Fitting an antibody to a charged surface of mercuric reductase

A surface that mixes acidic and basic side chains poses a chemical problem: a charge placed to pair with one residue may repel its neighbor, and any polar group that is covered must give up water. The site considered here, on mercuric reductase from Pseudomonadota, spread such a mixture over strands and adjoining loops. The binder was an antibody Fv. All structures were modelled, and every gain, loss or lack of change was a computed estimate rather than a measurement.

Target sequence: MKTTTFKIEGMNCDACANTIRKLVEKEPGVRMAEVSFDERSARVLYDPQSIEEERLVDTIQKPGFRVVARG

Starting antibody: VH: EVQLVESGGGLVQPGGSLKLSCAASGFTSNSKSMNWVRQAPGKGLEWVARIRLMLGIPDTYYADSVKDRFTISRDDSKNTAYLQMNNLKTEDTAVYYCARALVGRGIPFEYWGQGTLVTVSS VL: QTVVTQEPSLTVSPGGTVTLTCGSSTGAVTTDDNANWVQQKPGQAPRGLIGSTNKKASGTPARFSGSLLGGKAALTLSGVQPEDEAEYYCLLFVSNLWVFGGGTKLTVL

Co-folded model of the target and the binder:
């Protein structure tokens, strides 16, 4: 299991955080995620053999958010 | 009623140590993040440190002026955050406040404590 | 290092309108800078007024509003009251750190 934290731009409301969390948690290989509106970030726990970090970026960006850093 | 209460301030010599506490009550859930902010006498506010919890993992962030000397921590069973201050300098003299959000509001400095005075003097 | 700049002092008559600004040395302030406004009256602890550019804290009077204006964060007081005399700090969230401005002393005369 691996954790990655994504810094996200475009998160303008609390509902955005819940939207991102739900989208990411639906991906096969993701065990759980937490998204913070206050911190403009998401932390994701996932299996790197089942899903790539780049797929998580794509999932976050699909509704229009931008991932500007990860670690 | 939402309250934050700082404690642990006092008089200390340069090079000494103090540990501050920020006890929270009246919040409906544990805070995801908490900030320490200080105000030197007659001066403005200065952000000191932040601790956040995501997926059970704390991350800590510090102002350059206190990095490697101060350590922020939390005990969620007591709804309390701490600031361990080591190798104190005279420029650390200030009233220290804790500040945090009400859950889900997007206003991280909504609630403040009354502050605790730290005086670093020979 | 990012510097956050505010007007040092402003004066407004009771009932008047005033706008305080909050600029960043790194460029235009956007919603991603997560601008917050904090009020401090003499001898008192600070209190939060606004976060996330324009979201009011639960105790913030309706006469306060937050916005982005001309590449800066802005706090507008419409219909200023004598009890609004205070120091107002803005702060921006930059690279996981908070940076306070120097504060604006608002005098109501």
């Amino acid at each position: 299991m691996k954790t990655t934290t994504f810094k996200i731009e475009g998160m303008n409301c609390d509902a955005c955080a819940n939207t991102i969390r739900k989208l990411v948690e639906k991906e096969p290989g993701v065990r759980m995620a937490e998204v913070s509106f206050d911190e403009r970030s998401a932390r994701v726990l996932y299996d790197p053999q089942s899903i790539e970090e780049e797929r998580l970026v794509d999932t976050i960006q699909k509704p229009g958010f931008r991932v500007v850093a990860r670690g | 009623e939402v309250q934050l209460v700082e404690s642990g301030g006092g008089l200390v010599q340069p090079g000494g140590s103090l540990k501050l506490s920020c006890a929270a009550s009246g919040f409906t859930s544990n805070s995801k993040s908490m900030n320490w902010v200080r105000q030197a006498p007659g001066k403005g506010l200065e952000w000191v440190a932040r601790i956040r919890l995501m997926l059970g993992i704390p991350d800590t962030y510090y102002a350059d002026s206190v990095k490697d000397r101060f350590t922020i921590s939390r005990d969620d069973s007591k709804n309390t955050a701490y600031l361990q201050m080591n190798n104190l300098k005279t420029e650390d003299t200030a009233v220290y406040y804790c500040a945090r959000a009400l859950v889900g509001r997007g206003i991280p400095f909504e609630y403040w404590g009354q502050g605790t005075l730290v005086t670093v003097s020979s | 290092q990012t510097v956050v700049t505010q007007e040092p002092s402003l004066t407004v008559s009771p009932g008047g309108t005033v706008t305080l600004t909050c600029g960043s040395s790194t460029g235009a302030v956007t919603t991603d800078d997560n601008a917050n406004w904090v009020q401090q009256k003499p001898g008192q602890a600070p209190r939060g007024l606004i976060g996330s550019t324009n979201k009011k804290a639960s105790g913030t009077p309706a006469r306060f509003s937050g916005s982005l204006l001309g590449g800066k964060a802005a706090l507008t007081l419409s219909g200023v009251q004598p009890e609004d005399e205070a120091e107002y700090y803005c702060l921006l969230f930059v690279s996981n750190l908070w940076v306070f401005g120097g504060g604006t002393k608002l005098t109501v005369l």

Heavy and light chain residues carry the prefixes H: and L:, and target residues carry none. Numbering runs sequentially along each chain.

Initially, H:M54 and H:L55 in CDR-H2 lay against the strands bearing E34 and R43. Salt bridges joined H:K32 to E34, H:D59 to R43, and both H:R50 and H:R52 to E39. The light chain met the target around E9, N12 and F37 to R40. Each step mutated the incumbent, the best design so far, and was judged against it.

Step 1. Mutating L to K at position H:53 and I to E at H:57 was strongly disfavored by the calculation. H:L53 had only grazed E34, whereas H:I57 had rested against R43 and formed a backbone hydrogen bond with it. Although glutamate could in principle pair with arginine, no reliable binding arrangement emerged, and the starting design remained the incumbent.

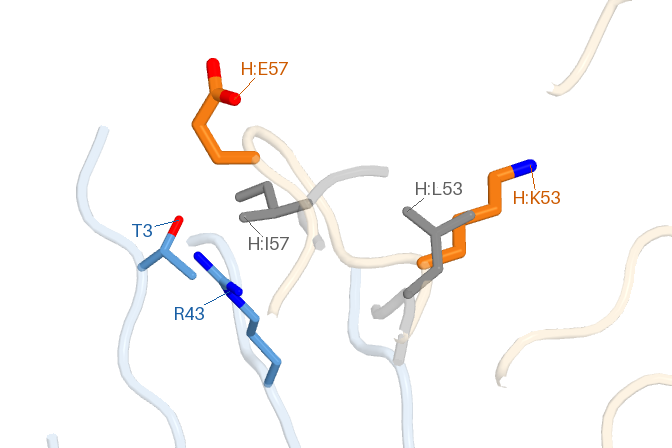
H:57 I to E and H:53 L to K near T3 and R43, with old side chains gray, new ones orange and target residues blue. These views use one predicted model apiece and draw its polar contacts as dashes; the discussion ignores those that don't recur across predictions.

Step 2. The pairing of M to I at position H:54 with D to Y at L:32 was heavily disfavored. The methionine had spanned E34, V35, S36, A42 and R43, while the aspartate had hydrogen-bonded to the G10 backbone. The variant could not be placed with confidence. A shorter, branched isoleucine may have lacked methionine's reach, although its effect was not isolated.

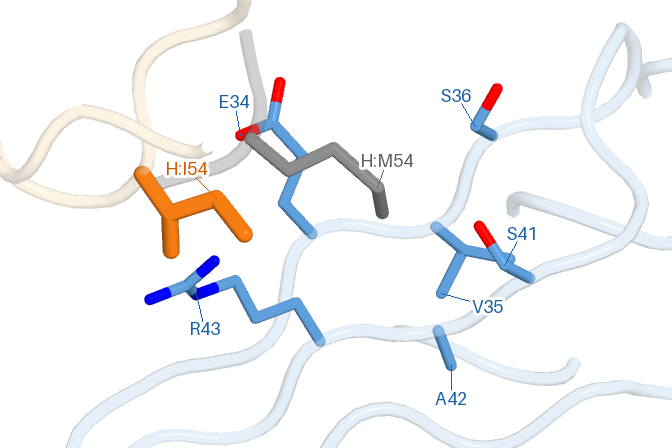
H:54 M to I among E34, V35, S36, A42 and R43.

Step 3. The calculation favored R to V at position H:52 together with T to V at L:31. The arginine had formed a salt bridge with E39 but also stood near the like-charged R43. Valine kept contact with E39 without that charge, so relief of repulsion plausibly outweighed the lost bridge. The light chain gave up hydrogen bonds to N12 and D38, while H:K32 settled against E34 and S36. Both mutations were carried forward.

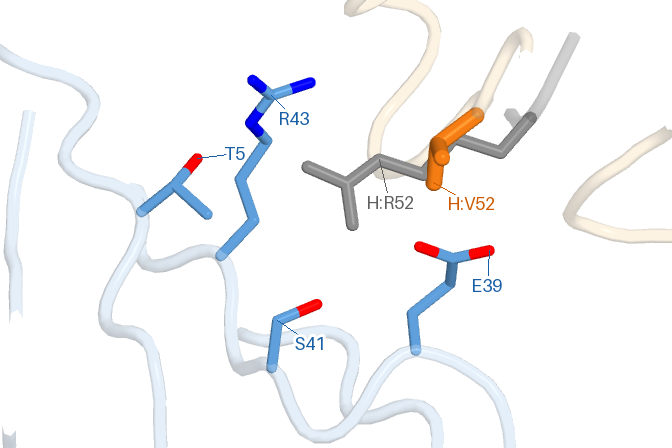
H:52 R to V beside E39, S41 and R43.

Step 4. Changing G to Y at position H:104 and D to Y at L:32 was disfavored. L:Y32 kept the bond to the G10 backbone and spread over G10, M11 and N12, but H:Y104 merely brushed E34. The antibody shifted, gaining a salt bridge from H:R105 to E34 while losing the H:K32 packing and the hydrogen bond from H:S33 to E39. The new contacts apparently did not repay the displacement.

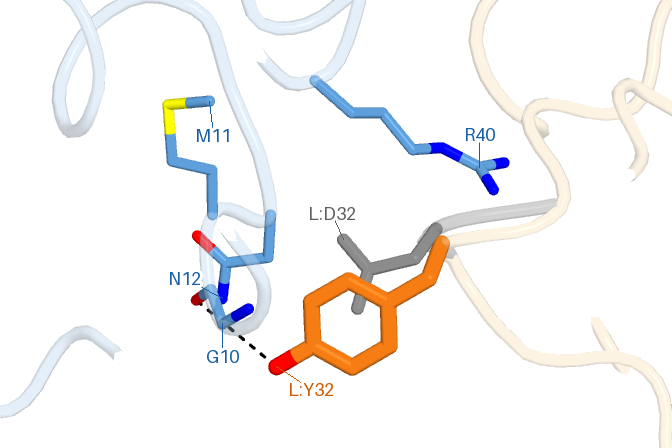
L:32 D to Y near G10, M11, N12 and R40, with the old binder superimposed on the new pose.

Step 5. The mutations L to R at position H:53, L to K at H:55 and A to K at H:101 were disfavored by a wide margin. Of the original residues, only H:L55 had been closely engaged, touching M32, A33, E34, R43 and V44. No dependable complex was predicted. Placing a positive charge beside R43 was one possible cause.

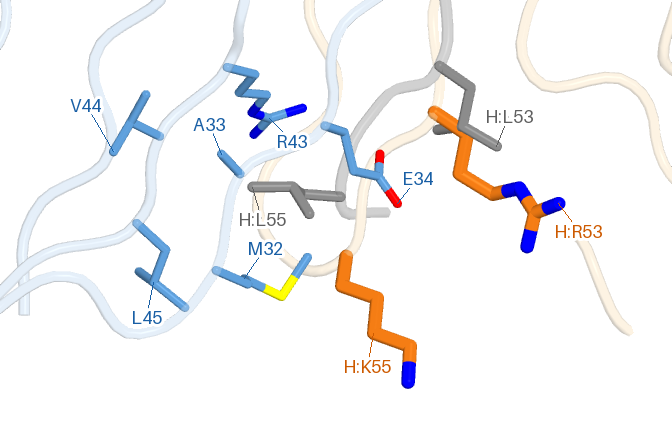
H:55 L to K and H:53 L to R near M32, E34, R43 and V44.

Step 6. Shortening L to V at position H:55, A to G at H:101 and S to G at L:52 was strongly disfavored. The leucine had covered the strands, the alanine had scarcely reached D38, and the serine had touched F37 and hydrogen-bonded to R40. The model found no convincing placement, perhaps because both chains had lost useful side-chain atoms at once.

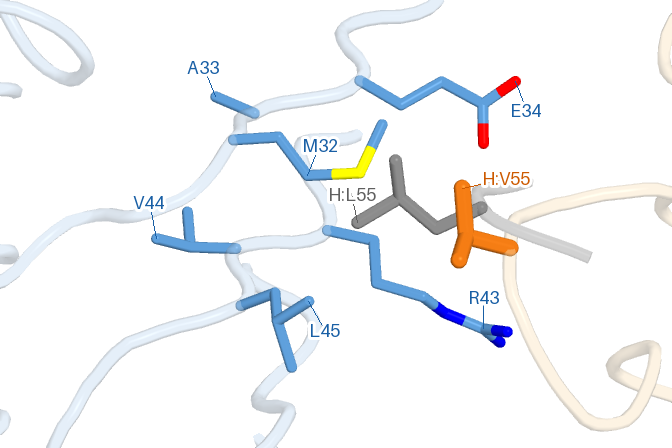
H:55 L to V against M32, A33, E34, R43 and V44.

Step 7. The combination of D to N at position L:32 and F to R at L:93 was favored by the calculation. Aspartate had put a negative charge beside E9, whereas the similarly sized, neutral amide hydrogen-bonded to it. Phenylalanine had made no lasting contact, whereas arginine formed a salt bridge with E39, albeit near K7. The backbones of H:G104 and H:R105 also gained bonds to D38. Either mutation could have improved the charge match, and both entered the incumbent.

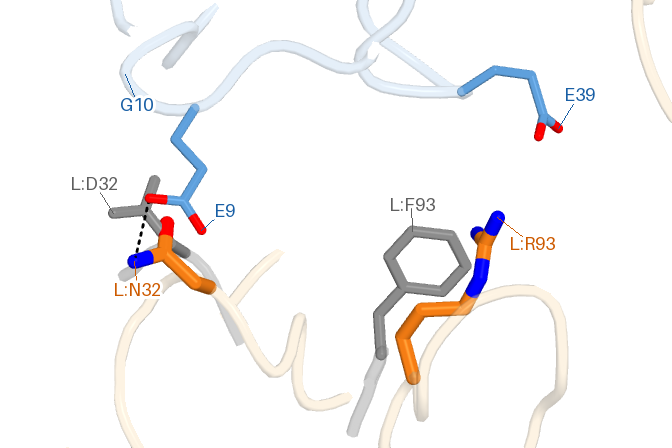
L:32 D to N and L:93 F to R with E9, G10 and E39.

Step 8. The calculation sharply disfavored I to Y at position H:57 with D to W at H:59. Both original residues had held R43, the aspartate through a salt bridge that tryptophan cannot make. The binding geometry became uncertain, leaving lost charge and added bulk as candidate explanations.

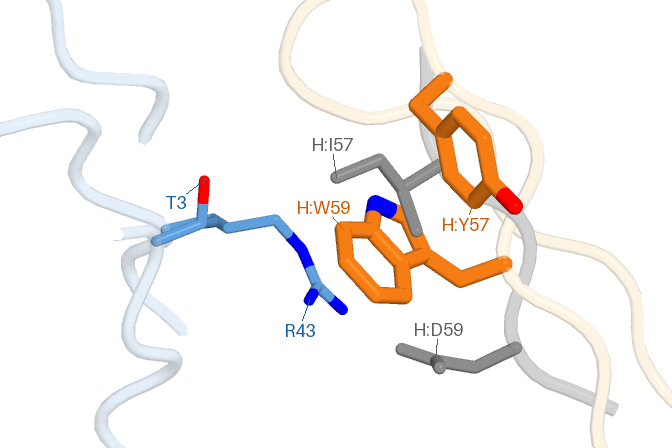
H:57 I to Y and H:59 D to W near T3 and R43.

Step 9. Mutating M to F at position H:54 and R to G at H:105 was greatly disfavored. H:R105 had bonded to D38 through its backbone, which glycine could in principle also do. No trustworthy pose resulted, but together with step 2 the outcome suggested that flexible methionine suited the strands better than a ring or a branched side chain.

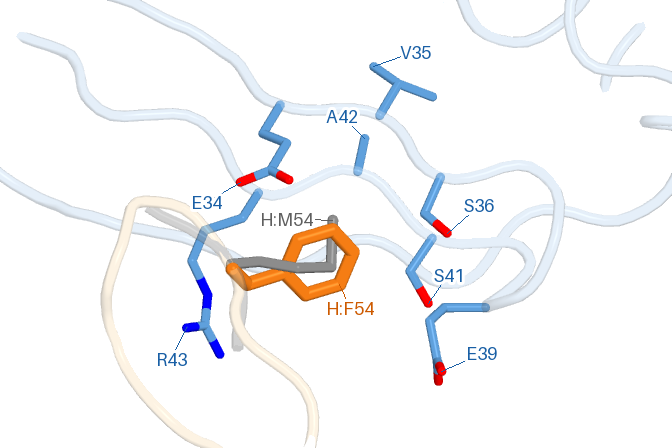
H:54 M to F among E34, V35, S36, A42 and R43.

Step 10. A variant with G to H at position H:104 and N to A at L:32 was disfavored. Histidine made no stable contact, and the backbone bonds to D38 from H:104 and H:105 disappeared. Alanine gained a backbone bond to R40 but surrendered the amide's interactions with E9. Either loss might have outweighed the packing gained elsewhere.

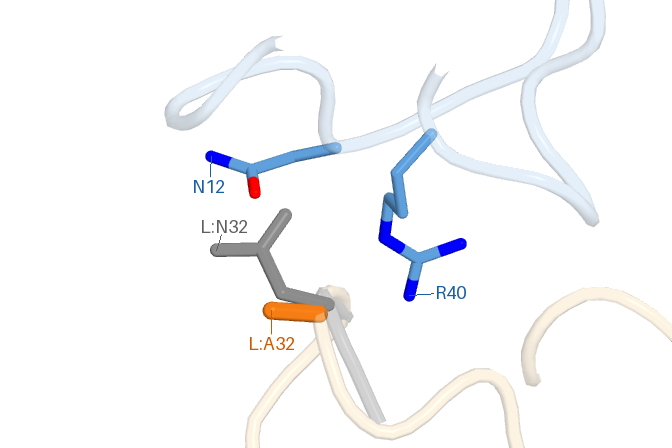
L:32 N to A near N12 and R40, with the old binder superimposed on the new pose.

Step 11. Combining R to H at position H:50 with L to V at H:55 was heavily disfavored. Arginine had paired with E39, a role ill suited to the shorter, mostly neutral histidine, and valine offered less reach than leucine toward M32 and V44. The complex could not be modelled reliably, and the two effects remained inseparable.

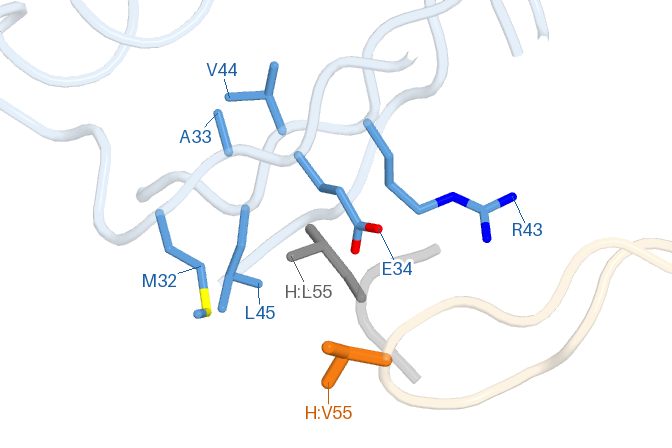
H:55 L to V near M32, E34, R43 and V44, with the variant superimposed on the earlier pose.

Step 12. The calculation strongly disfavored R to G at position H:50 with N to S at L:34. Serine, like the asparagine before it, only skimmed R40, whereas glycine abolished the salt bridge from H:50 to E39. With other contacts unchanged, that bridge was the likelier source of the penalty.

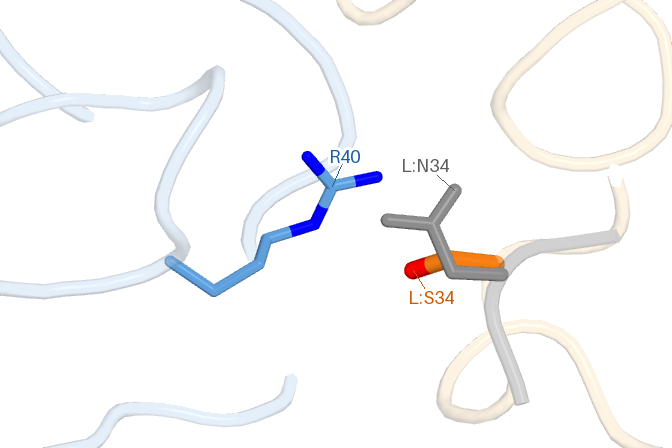
L:34 N to S beside R40.

Step 13. Together, R to L at position H:50, I to L at H:57 and G to Y at H:104 were severely disfavored. The antibody moved, and the mutated positions lost, respectively, the E39 salt bridge, the hold on R43 and the backbone bond to D38. As in step 4, H:R105 paired with E34, suggesting that tyrosine at H:104 promoted the rearrangement.

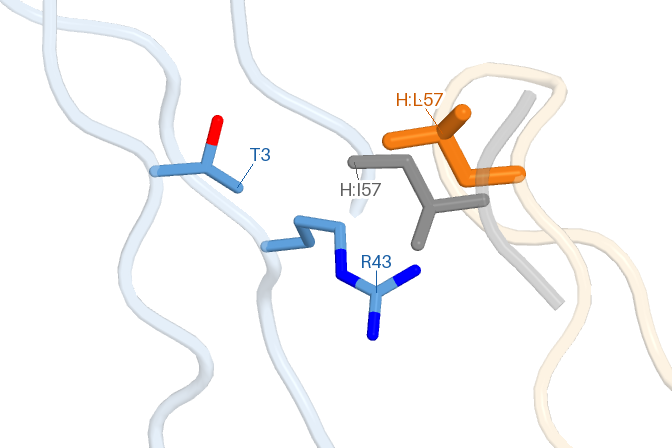
H:57 I to L near T3 and R43.

Step 14. Mutating S to L at position H:33 while reverting V to T at L:31 was favored, and this variant became the incumbent. Leucine exchanged serine's hydrogen bond to E39 for glancing contact with D38 and E39, and threonine found no consistent partner. Elsewhere H:L55 gained contact with A33 and L:N32 bonded to the G10 backbone, but L:K55 lost its bond to N12. These contacts did not clearly explain the improvement.

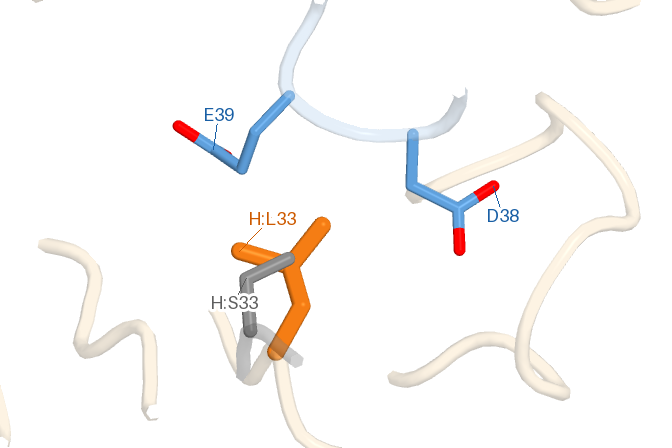
H:33 S to L beside D38 and E39.

Step 15. The calculation was essentially indifferent to V to R at position H:103 with N to Q at L:34. Arginine, like valine, hardly reached D38 and formed no salt bridge. The longer glutamine leaned on R40, while the light chain traded a bond to the G10 backbone for one to that of N12. Neither mutation was kept.

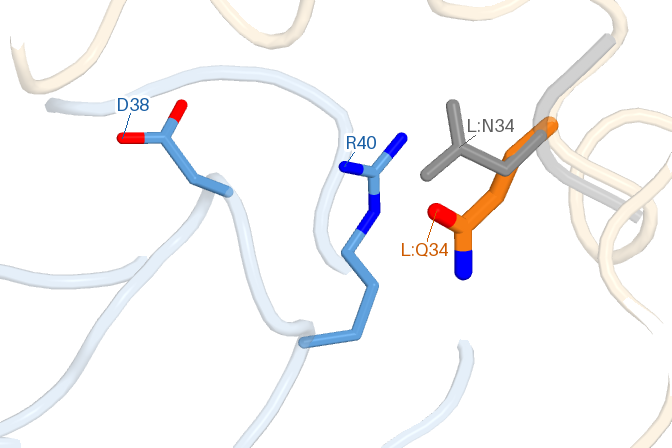
L:34 N to Q near D38 and R40.

Step 16. Changing I to F at position H:57 and S to D at L:52 was strongly disfavored. Phenylalanine touched T3 as well as R43, and aspartate turned a hydrogen bond with R40 into a salt bridge. However, the backbone bond from H:57 to R43 and the bridge from H:K32 to E34 both vanished, and these may have been worth more than the additions.

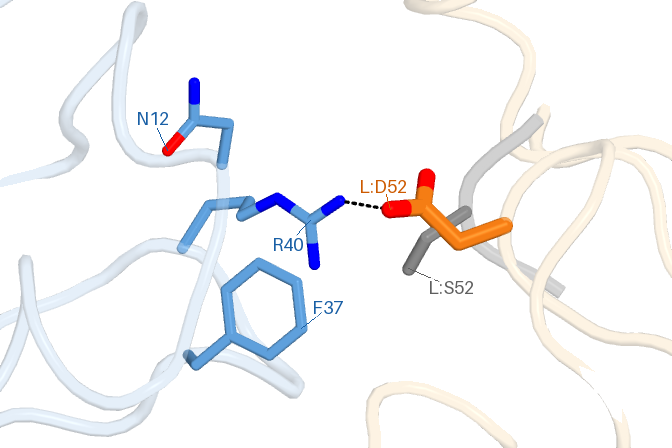
L:52 S to D with N12, F37 and R40.

Step 17. The set of I to L at position H:57, A to G at H:101 and N to D at L:96 was favored and retained. Leucine preserved the contacts with R43, and H:101 stayed clear of the target. Aspartate converted a hydrogen bond with K7 into a salt bridge, and K7 no longer lay close to H:R50 or L:R93. Better charge pairing was a plausible cause, though not isolated. The result also suggested that H:G101 and H:L57 had not alone caused the setbacks in steps 6 and 13.

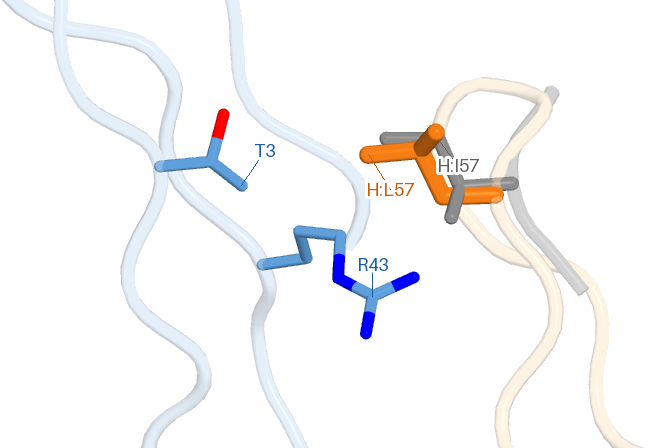
H:57 I to L beside T3 and R43.

The design from step 17 was the best overall, strongly favored over the start and with a confidently predicted interface. It carried the new residues H:L33, H:V52, H:L57, H:G101, L:N32, L:R93 and L:D96.

Final antibody: VH: EVQLVESGGGLVQPGGSLKLSCAASGFTSNSKLMNWVRQAPGKGLEWVARIVLMLGLPDTYYADSVKDRFTISRDDSKNTAYLQMNNLKTEDTAVYYCARGLVGRGIPFEYWGQGTLVTVSS VL: QTVVTQEPSLTVSPGGTVTLTCGSSTGAVTTNDNANWVQQKPGQAPRGLIGSTNKKASGTPARFSGSLLGGKAALTLSGVQPEDEAEYYCLLRVSDLWVFGGGTKLTVL

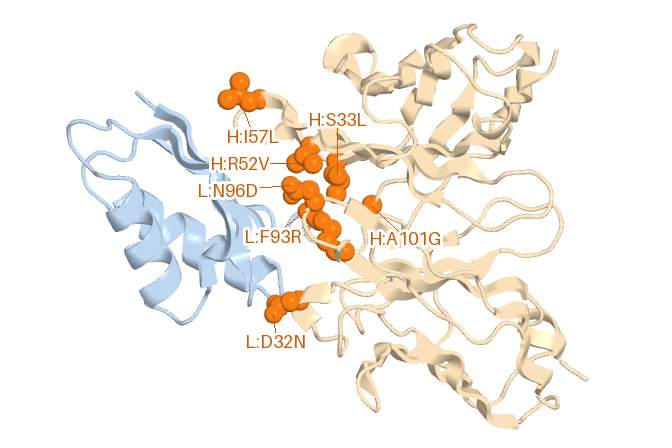
The whole final complex, with the target pale blue, the binder pale orange and side chains that differ from the start as orange spheres.

For this target, the predictions favored nonpolar side chains along the strands: methionine at H:54, leucine at H:55, and leucine or isoleucine at H:57. Around them, they favored matched charges, with H:R50 and L:R93 at E39, H:K32 at E34, H:D59 at R43 and L:D96 at K7. Where like charges had met, the preferred designs used neutral residues, valine at H:52 and asparagine at L:32. Glycine at H:104 appeared to let the CDR-H3 backbone engage D38, while leucine at H:33 rested on E39 and the small polar L:N34 and L:S52 bonded to R40.

Because the mutations came in groups, these preferences remained inferences. The changes to avoid, on the computed evidence, were removing H:R50, reshaping H:M54 or H:L55, placing aromatic or acidic residues at H:57, and adding bulk at H:104. An extra salt bridge did not ensure better predicted binding when established contacts were lost with it.